Student: This site on L-2-amino-thiazoline-4-carboxylic acid hydrolase, from a Dehalococcoidia bacterium, mixes greasy side chains with charges of both signs. How does a helical minibinder satisfy them all?

The target is: MPQELPPETEGSIDELYLEMSPEIKDLLHGWLYKIVDAAYAGIAELPPEHRDRVLMKISKACSEQAKMVLGCHPGMDWEDYKKHMTGLKPPFGPRKITQIGDIVHWTYVPPKDKDGRPICQCPLAMFGWMEGRPELCACSANSTASYIEEYTGREVATVEVLGSPQVGGEDECRFLIHLKPSAFTSPKHET

The starting binder is: SFNARLARRPESEEEAEAFAREVFRRLRALFLLLLEQLRRKGVLAESLDDVEDQYEDLYAFNSPRFRGFPRAQRVADEARASFKRLIERLRRQ

Predicted complex (target, then binder):
Amino acid sequence: MPQELPPETEGSIDELYLEMSPEIKDLLHGWLYKIVDAAYAGIAELPPEHRDRVLMKISKACSEQAKMVLGCHPGMDWEDYKKHMTGLKPPFGPRKITQIGDIVHWTYVPPKDKDGRPICQCPLAMFGWMEGRPELCACSANSTASYIEEYTGREVATVEVLGSPQVGGEDECRFLIHLKPSAFTSPKHET
Amino acid sequence: SFNARLARRPESEEEAEAFAREVFRRLRALFLLLLEQLRRKGVLAESLDDVEDQYEDLYAFNSPRFRGFPRAQRVADEARASFKRLIERLRRQ
């Protein structure tokens, strides 16, 4: 008997979505996959400058949603930011961060599916929509750089994907981040 | 912007209530996507404790900005309770 959560008392669109059968949900996801796949096929046909601009806009829109789950705010100290990100709980995955000078090795540790395979945190990859598309990893690396700049003010010169489930079949997403030489190491004193 | 408002306290009950509704609506939507991801990947049941822990952390991160605003705090409390009921429903499946 479905006595615990009468649907009418919850009433929201979110609750109606939860009451949908798995079959209906799968049809909606399949439909959205076709739209997204066609959009990325169109993006891939663009000249590189235009393609990169569109991908950056997508990365920014996606990262605005992800900020809700990071528990961060602008103005964080760089060391405190690293500690916070290292301490993130599953399922949003802790980071493993090491730094030598201005070079930062930034590893995202994803949750795993029933077969022990890493679950990519990109929404497009989560549902199987964009599996095998390494360009999504560049988007994730760019988002990571954007978060660093927005939350800490520390400027990023470059970011590279060293490996990921989509790139090299690894269990973790590994980024190499080169920070700009910065006032971060200078300005705490009146030198 | 929405993210800039996360960094400051609301200035009135009406602002606080509206912002609480927006915050917790967004949080719920993100968590519903996460739950669906975990279902499709076959790990929903064993993930529910971690999902609930993460929701509680984000509730604790967001709810202090609404202290002193009774209607906004009620929105937050109701959202938290609603999510806990959802998790319990999923545990029984």

Tutor: We can ask that of each replacement in the binder. All structures and binding outcomes here are computed predictions, with no experiment behind them.

Student: What is the predicted effect of leucine in place of Gln37 and glutamate in place of Gln54?

Tutor: Essentially unaltered binding, so the start remains the working design. On helix 2, leucine still meets the target's Ile119 and Met126 but cannot hydrogen-bond to its Cys120 backbone. On helix 3, glutamate keeps glutamine's contacts with the target's Pro91 and Phe92.

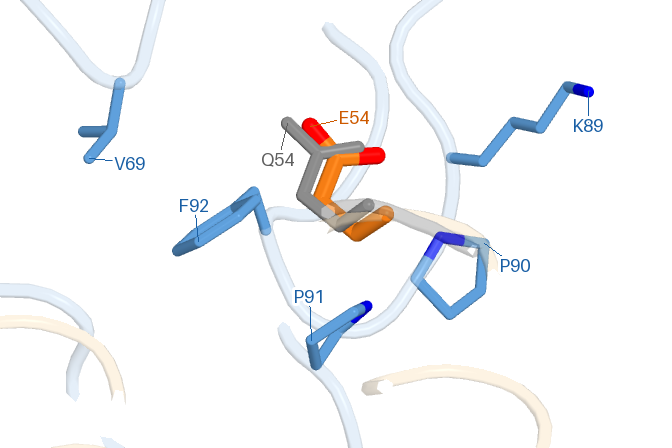
Glutamate in place of Gln54 near Pro91 and Phe92, with the old side chain gray, the new orange and target residues blue. The close-ups each come from a single predicted structure, whose polar contacts are dashed; a bond that most other predictions lack is treated as absent in the text.

Student: Is predicted binding better with serine in place of both Val51 and Gln54?

Tutor: No, worse. These helix 3 residues lie by the target's Pro91, which small, polar serines may cover poorly. The variant has no reliable modelled placement, so that is conjecture.

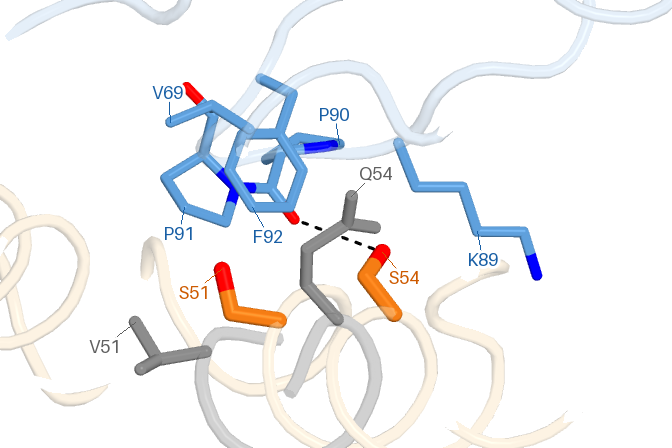
Serines in place of Val51 and Gln54, with the target's Pro91 and Phe92.

Student: Is a variant with glutamate in place of Ala7 and valine in place of Gln37 predicted to bind worse?

Tutor: No, far better, and it becomes the working design. Glu7 gives helix 1 a new contact with the target's Pro74, while compact Val37 rests against its nonpolar Met126, giving up Ile119 and Cys120. Either could be responsible.

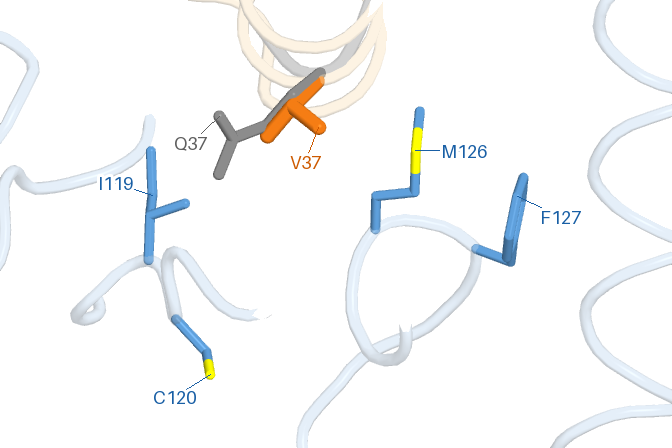
Valine in place of Gln37, with the target's Ile119, Cys120 and Met126.

Student: What is expected from methionine in place of Leu32 and glutamate in place of Phe61?

Tutor: Reduced binding. On helix 2, Met32 keeps the target's Leu18 but loses Asp14. On helix 3, Glu61 keeps the target's Gly71 but loses Cys72, perhaps because a carboxylate covers that loop less well than a ring.

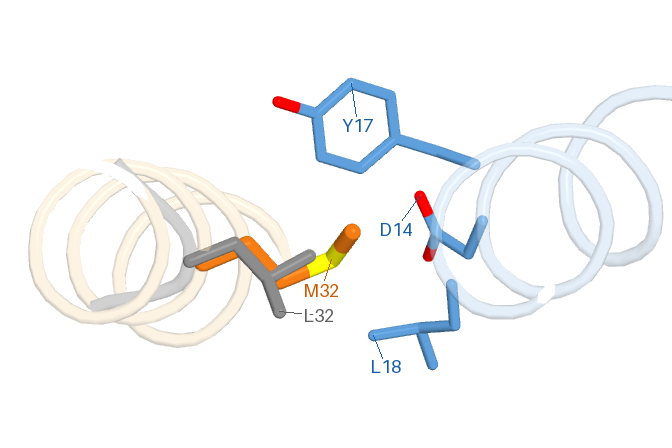
Methionine in place of Leu32, with the target's Asp14 and Leu18.

Student: Does predicted binding improve with tyrosine in place of Leu34 and leucine in place of Lys41?

Tutor: It is far worse, with no dependable docking. On helix 2, Leu34 meets the target's Pro91 and Phe92, where tyrosine may be too bulky. Lys41 lies along its Asp113 and Ile119, and leucine removes a positive charge beside that acid.

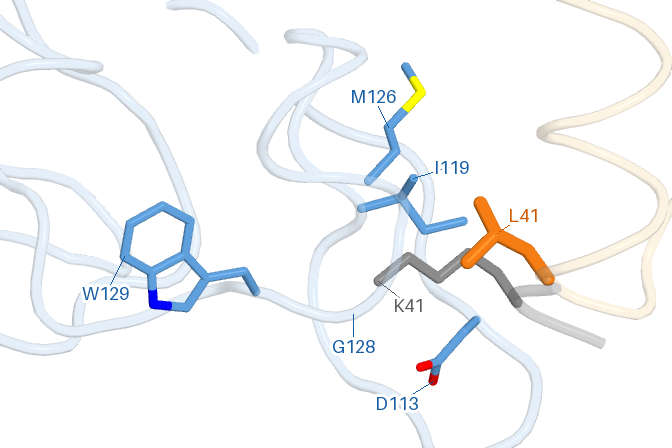
Leucine in place of Lys41, with the target's Asp113 and Ile119.

Student: Do valine in place of Leu32 and histidine in place of Asn62 weaken predicted binding?

Tutor: No, they improve it, and both carry forward. Val32 preserves contact with the target's Asp14 and Leu18. On helix 3, where asparagine has no lasting partner, His62 touches the target's Met68 and hydrogen-bonds to its backbone, a plausible but unisolated source of the gain.

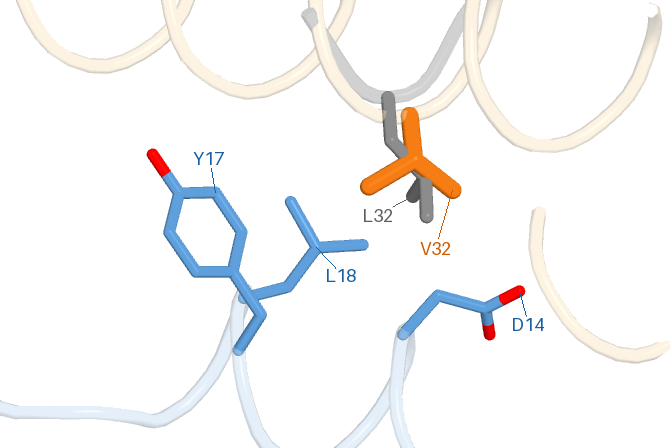
Valine in place of Leu32, with the target's Asp14 and Leu18.

Student: Summarise the prediction for glutamine in place of Asn3, glycine in place of Arg28 and asparagine in place of Leu34.

Tutor: Binding is about the same, so none is kept. On helix 1, Gln3 trades hydrogen bonds to the target's Glu64 for bonding to Tyr151. On helix 2, Gly28 forfeits salt bridges to the target's Asp14 and Glu15, and Asn34 keeps Pro91 but not Phe92. New contacts elsewhere may compensate.

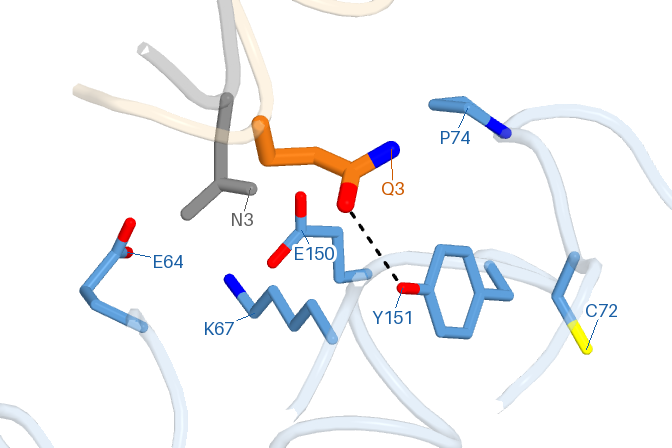
Glutamine in place of Asn3, with the target's Glu64, Lys67 and Tyr151.

Student: Is binding expected to be better with glycine in place of Ala29 and serine in place of Gln54?

Tutor: Not better; about unchanged. Position 29, on helix 2, has no persistent target contact. Ser54 keeps the target's Phe92 and hydrogen-bonds to its Pro90 backbone. That tolerance suggests Val51 mattered in the double-serine variant.

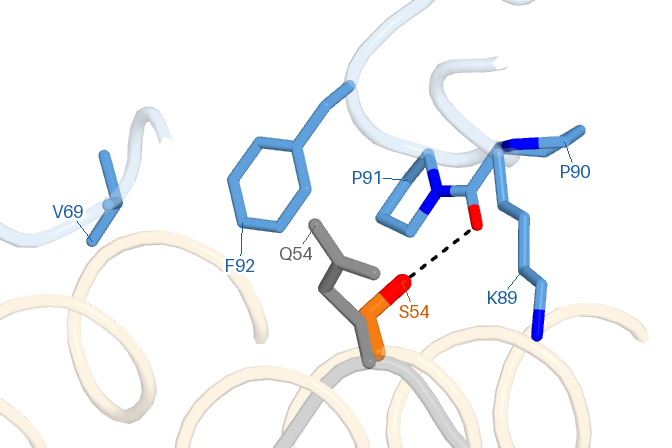
Serine in place of Gln54, with the target's Pro90 and Phe92.

Student: Is predicted binding worse with valine in place of Arg26 and tyrosine in place of Leu86?

Tutor: Yes, worse. On helix 2, Val26 still touches the target's Met68, though binder Leu30 no longer does. On helix 4, Tyr86 keeps the target's Leu18 but loses Glu15. Binder Asn3 also loses its hydrogen bonds, suggesting a wider shift.

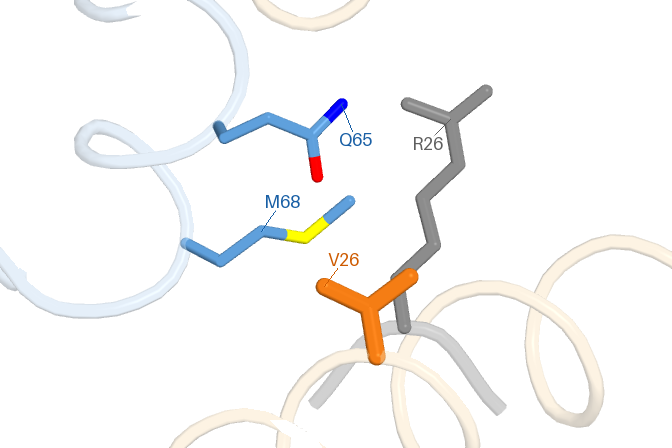
Valine in place of Arg26, with the target's Gln65 and Met68.

Student: What is the computed consequence of arginine in place of Glu36 and tyrosine in place of Asp57?

Tutor: Reduced binding. Glu36 on helix 2 and Asp57 on helix 3 form salt bridges with the target's Lys25 and Lys89, respectively. Arg36 disengages, plausibly repelled by Lys25, while uncharged Tyr57 meets the target's His84 instead.

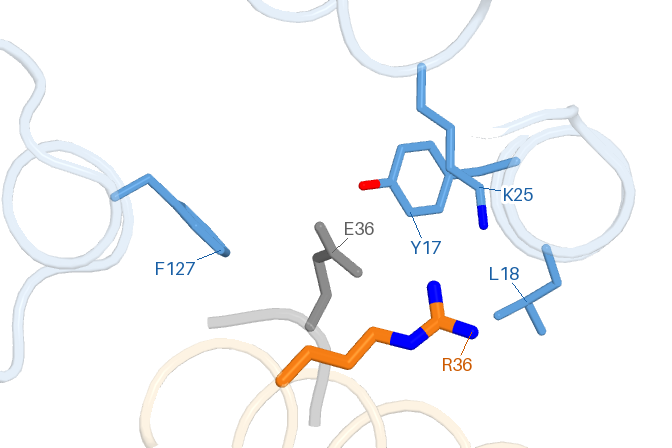
Arginine in place of Glu36, with the target's Tyr17, Lys25 and Phe127.

Student: Is predicted binding better with glutamine in place of Leu27 and lysine in place of Arg39?

Tutor: No, worse. On helix 2, polar Gln27 only grazes the target's Met68, a greasy partner that probably suits leucine better. Lys39 still hydrogen-bonds to the target's Leu18 backbone but loses arginine's packing against that residue.

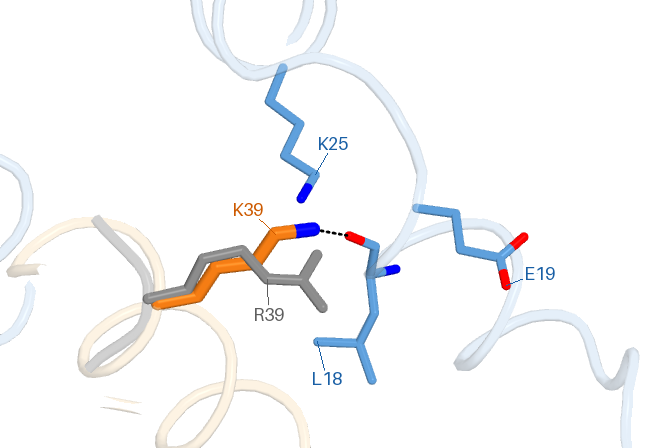
Lysine in place of Arg39, with the target's Leu18 and Lys25.

Student: Is a variant with isoleucine in place of Leu38 and glutamate in place of Asp57 expected to bind worse?

Tutor: Yes, far worse. On helix 2, Ile38 loses leucine's faint contact with the target's Pro91 and Ile119. Glu57 keeps the charge yet loses the salt bridge to the target's Lys89, so geometry seems to matter too.

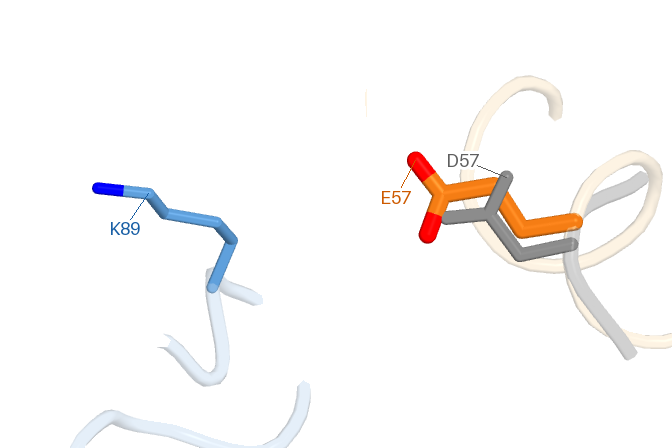
Glutamate in place of Asp57, with the target's Lys89.

Student: What is predicted for methionine in place of Phe31 and aspartate in place of Leu58?

Tutor: Roughly unaltered binding, so neither is kept. On helix 2, Met31 gives up the target's Phe92. On helix 3, Asp58 stays against the target's greasy Val69, and binder Asp57 loses its salt bridge. The contacts don't explain this tolerance.

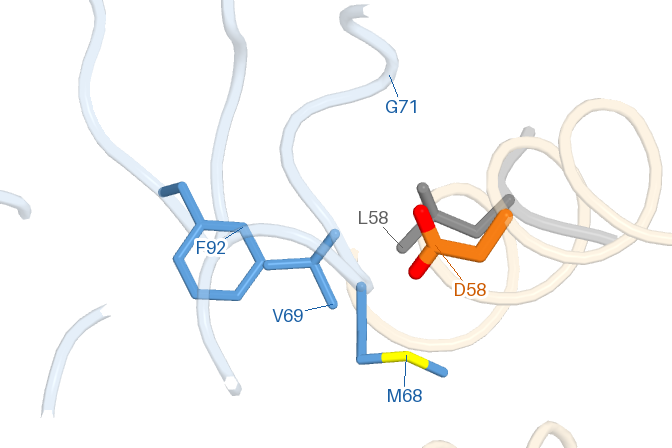
Aspartate in place of Leu58, with the target's Val69 and Phe92.

Student: Is predicted binding better with asparagine in place of Leu34, phenylalanine in place of Leu38 and serine in place of Gln54?

Tutor: Better, yes, and all join the working design. Phe38 settles against the target's Pro91, Pro111 and Ile119, a nonpolar patch leucine hardly reaches. Asn34 keeps only Pro91, and Ser54 skims that loop. Both appear in earlier neutral variants, so the ring is the likeliest contributor, though it is not isolated.

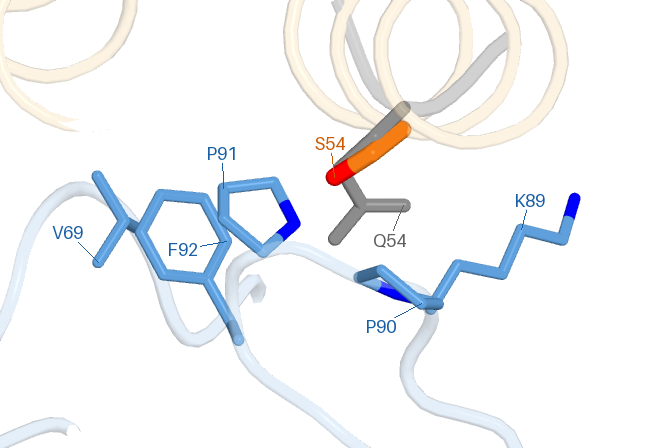
Serine in place of Gln54, with the target's Lys89, Pro90, Pro91 and Phe92.

Student: Is predicted binding worse with glutamine in place of Asn3, alanine in place of Val23 and aspartate in place of Glu56?

Tutor: Yes, worse. Gln3 keeps the target's Lys67 but loses the Glu64 hydrogen bonds, this time without gaining Tyr151. Position 23 on helix 2 only brushes the target's Met68 either way, and position 56 on helix 3 stays unengaged.

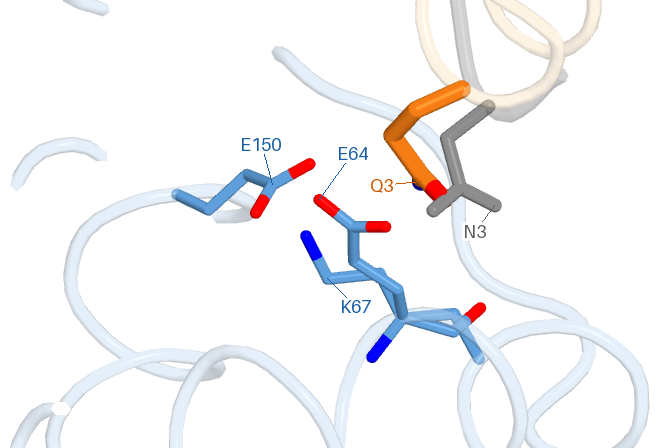
Glutamine in place of Asn3, with the target's Glu64 and Lys67.

Student: What is expected from glycine in place of Ala29 and isoleucine in place of Leu30?

Tutor: Much the same binding. Gly29 stays off the target. Its helix 2 neighbour Ile30 keeps the target's Met68 and adds Val69 and Phe92, but binder Leu58 loses Phe92, perhaps cancelling the gain.

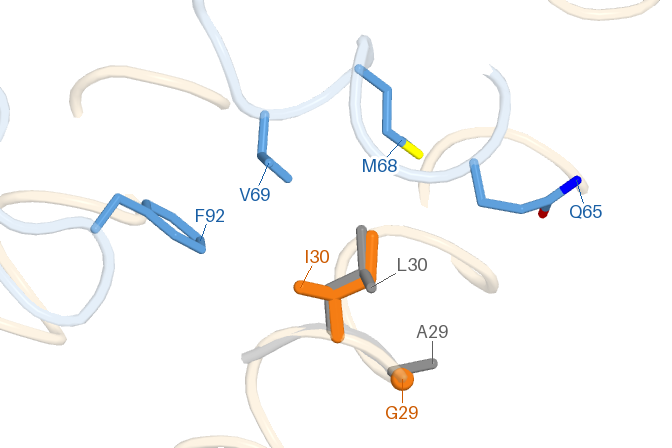
Isoleucine in place of Leu30 and glycine in place of Ala29, with the target's Met68, Val69 and Phe92.

Student: Does predicted binding improve with glycine in place of Ala29 and aspartate in place of Glu78?

Tutor: No, it is about unchanged. Neither position 29 nor position 78, on helix 4, engages the target before or after.

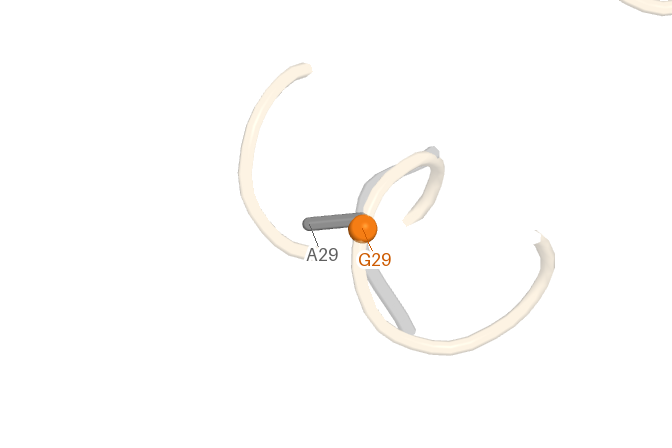
Glycine in place of Ala29, with no target residue close enough to draw.

Student: Is predicted binding worse with just glutamine in place of Asn3 and alanine in place of Val23?

Tutor: Yes, worse, so the earlier decline does not require Asp56. Gln3 again loses the target's Glu64, and binder Glu7 sits near the target's like-charged Glu150. Ala23 still only brushes Met68, but could share the blame.

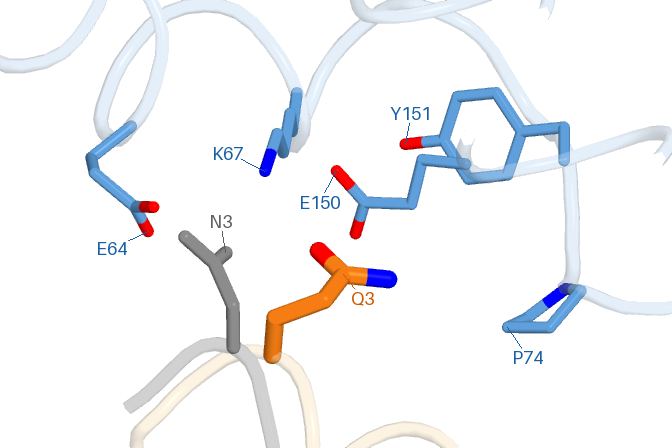
Glutamine in place of Asn3, with the target's Glu64, Lys67 and Glu150.

Student: Which design comes out best overall?

Tutor: The one carrying Glu7, Val32, Asn34, Val37, Phe38, Ser54 and His62. It is predicted to bind far better than the start, with a confidently modelled interface.

Its sequence is: SFNARLERRPESEEEAEAFAREVFRRLRALFVLNLEVFRRKGVLAESLDDVEDSYEDLYAFHSPRFRGFPRAQRVADEARASFKRLIERLRRQ

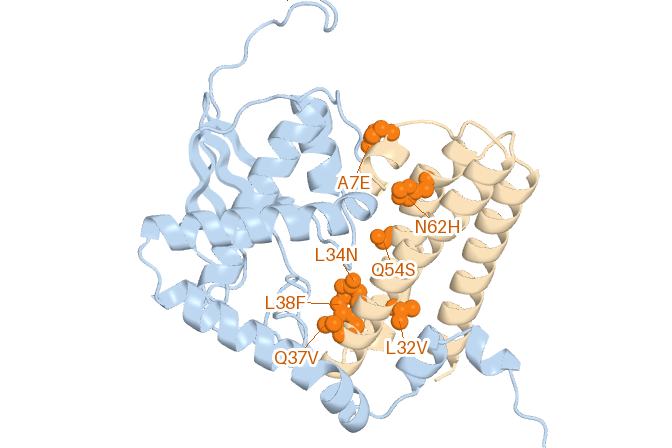
The final complex, with the target pale blue, the binder pale orange and side chains that differ from the start as orange spheres.

Student: So what does this target want?

Tutor: The predictions favor nonpolar cover, centred on helix 2. Binder Leu27 and Leu30 meet the target's Met68, Val32 its Leu18, Val37 its Met126 and Phe127, and aromatic Phe38 its Pro91, Pro111 and Ile119. Binder Glu7 extends the interface to the target's Pro74.

They also favor polar groups of suitable length and charge: binder Asn3 bonding to the target's Glu64, His62 to its Met68 backbone, Glu36 and Asp57 to its Lys25 and Lys89, and Lys41 beside its Asp113.

Binder positions 29, 54 and 78 appear tolerant. Changes to avoid include stripping the acid from 36 or 57, lengthening 57, putting polar residues at 27, 51 or 61, and pairing tyrosine at 34 with leucine at 41. Every variant combines replacements, so each preference remains an inference.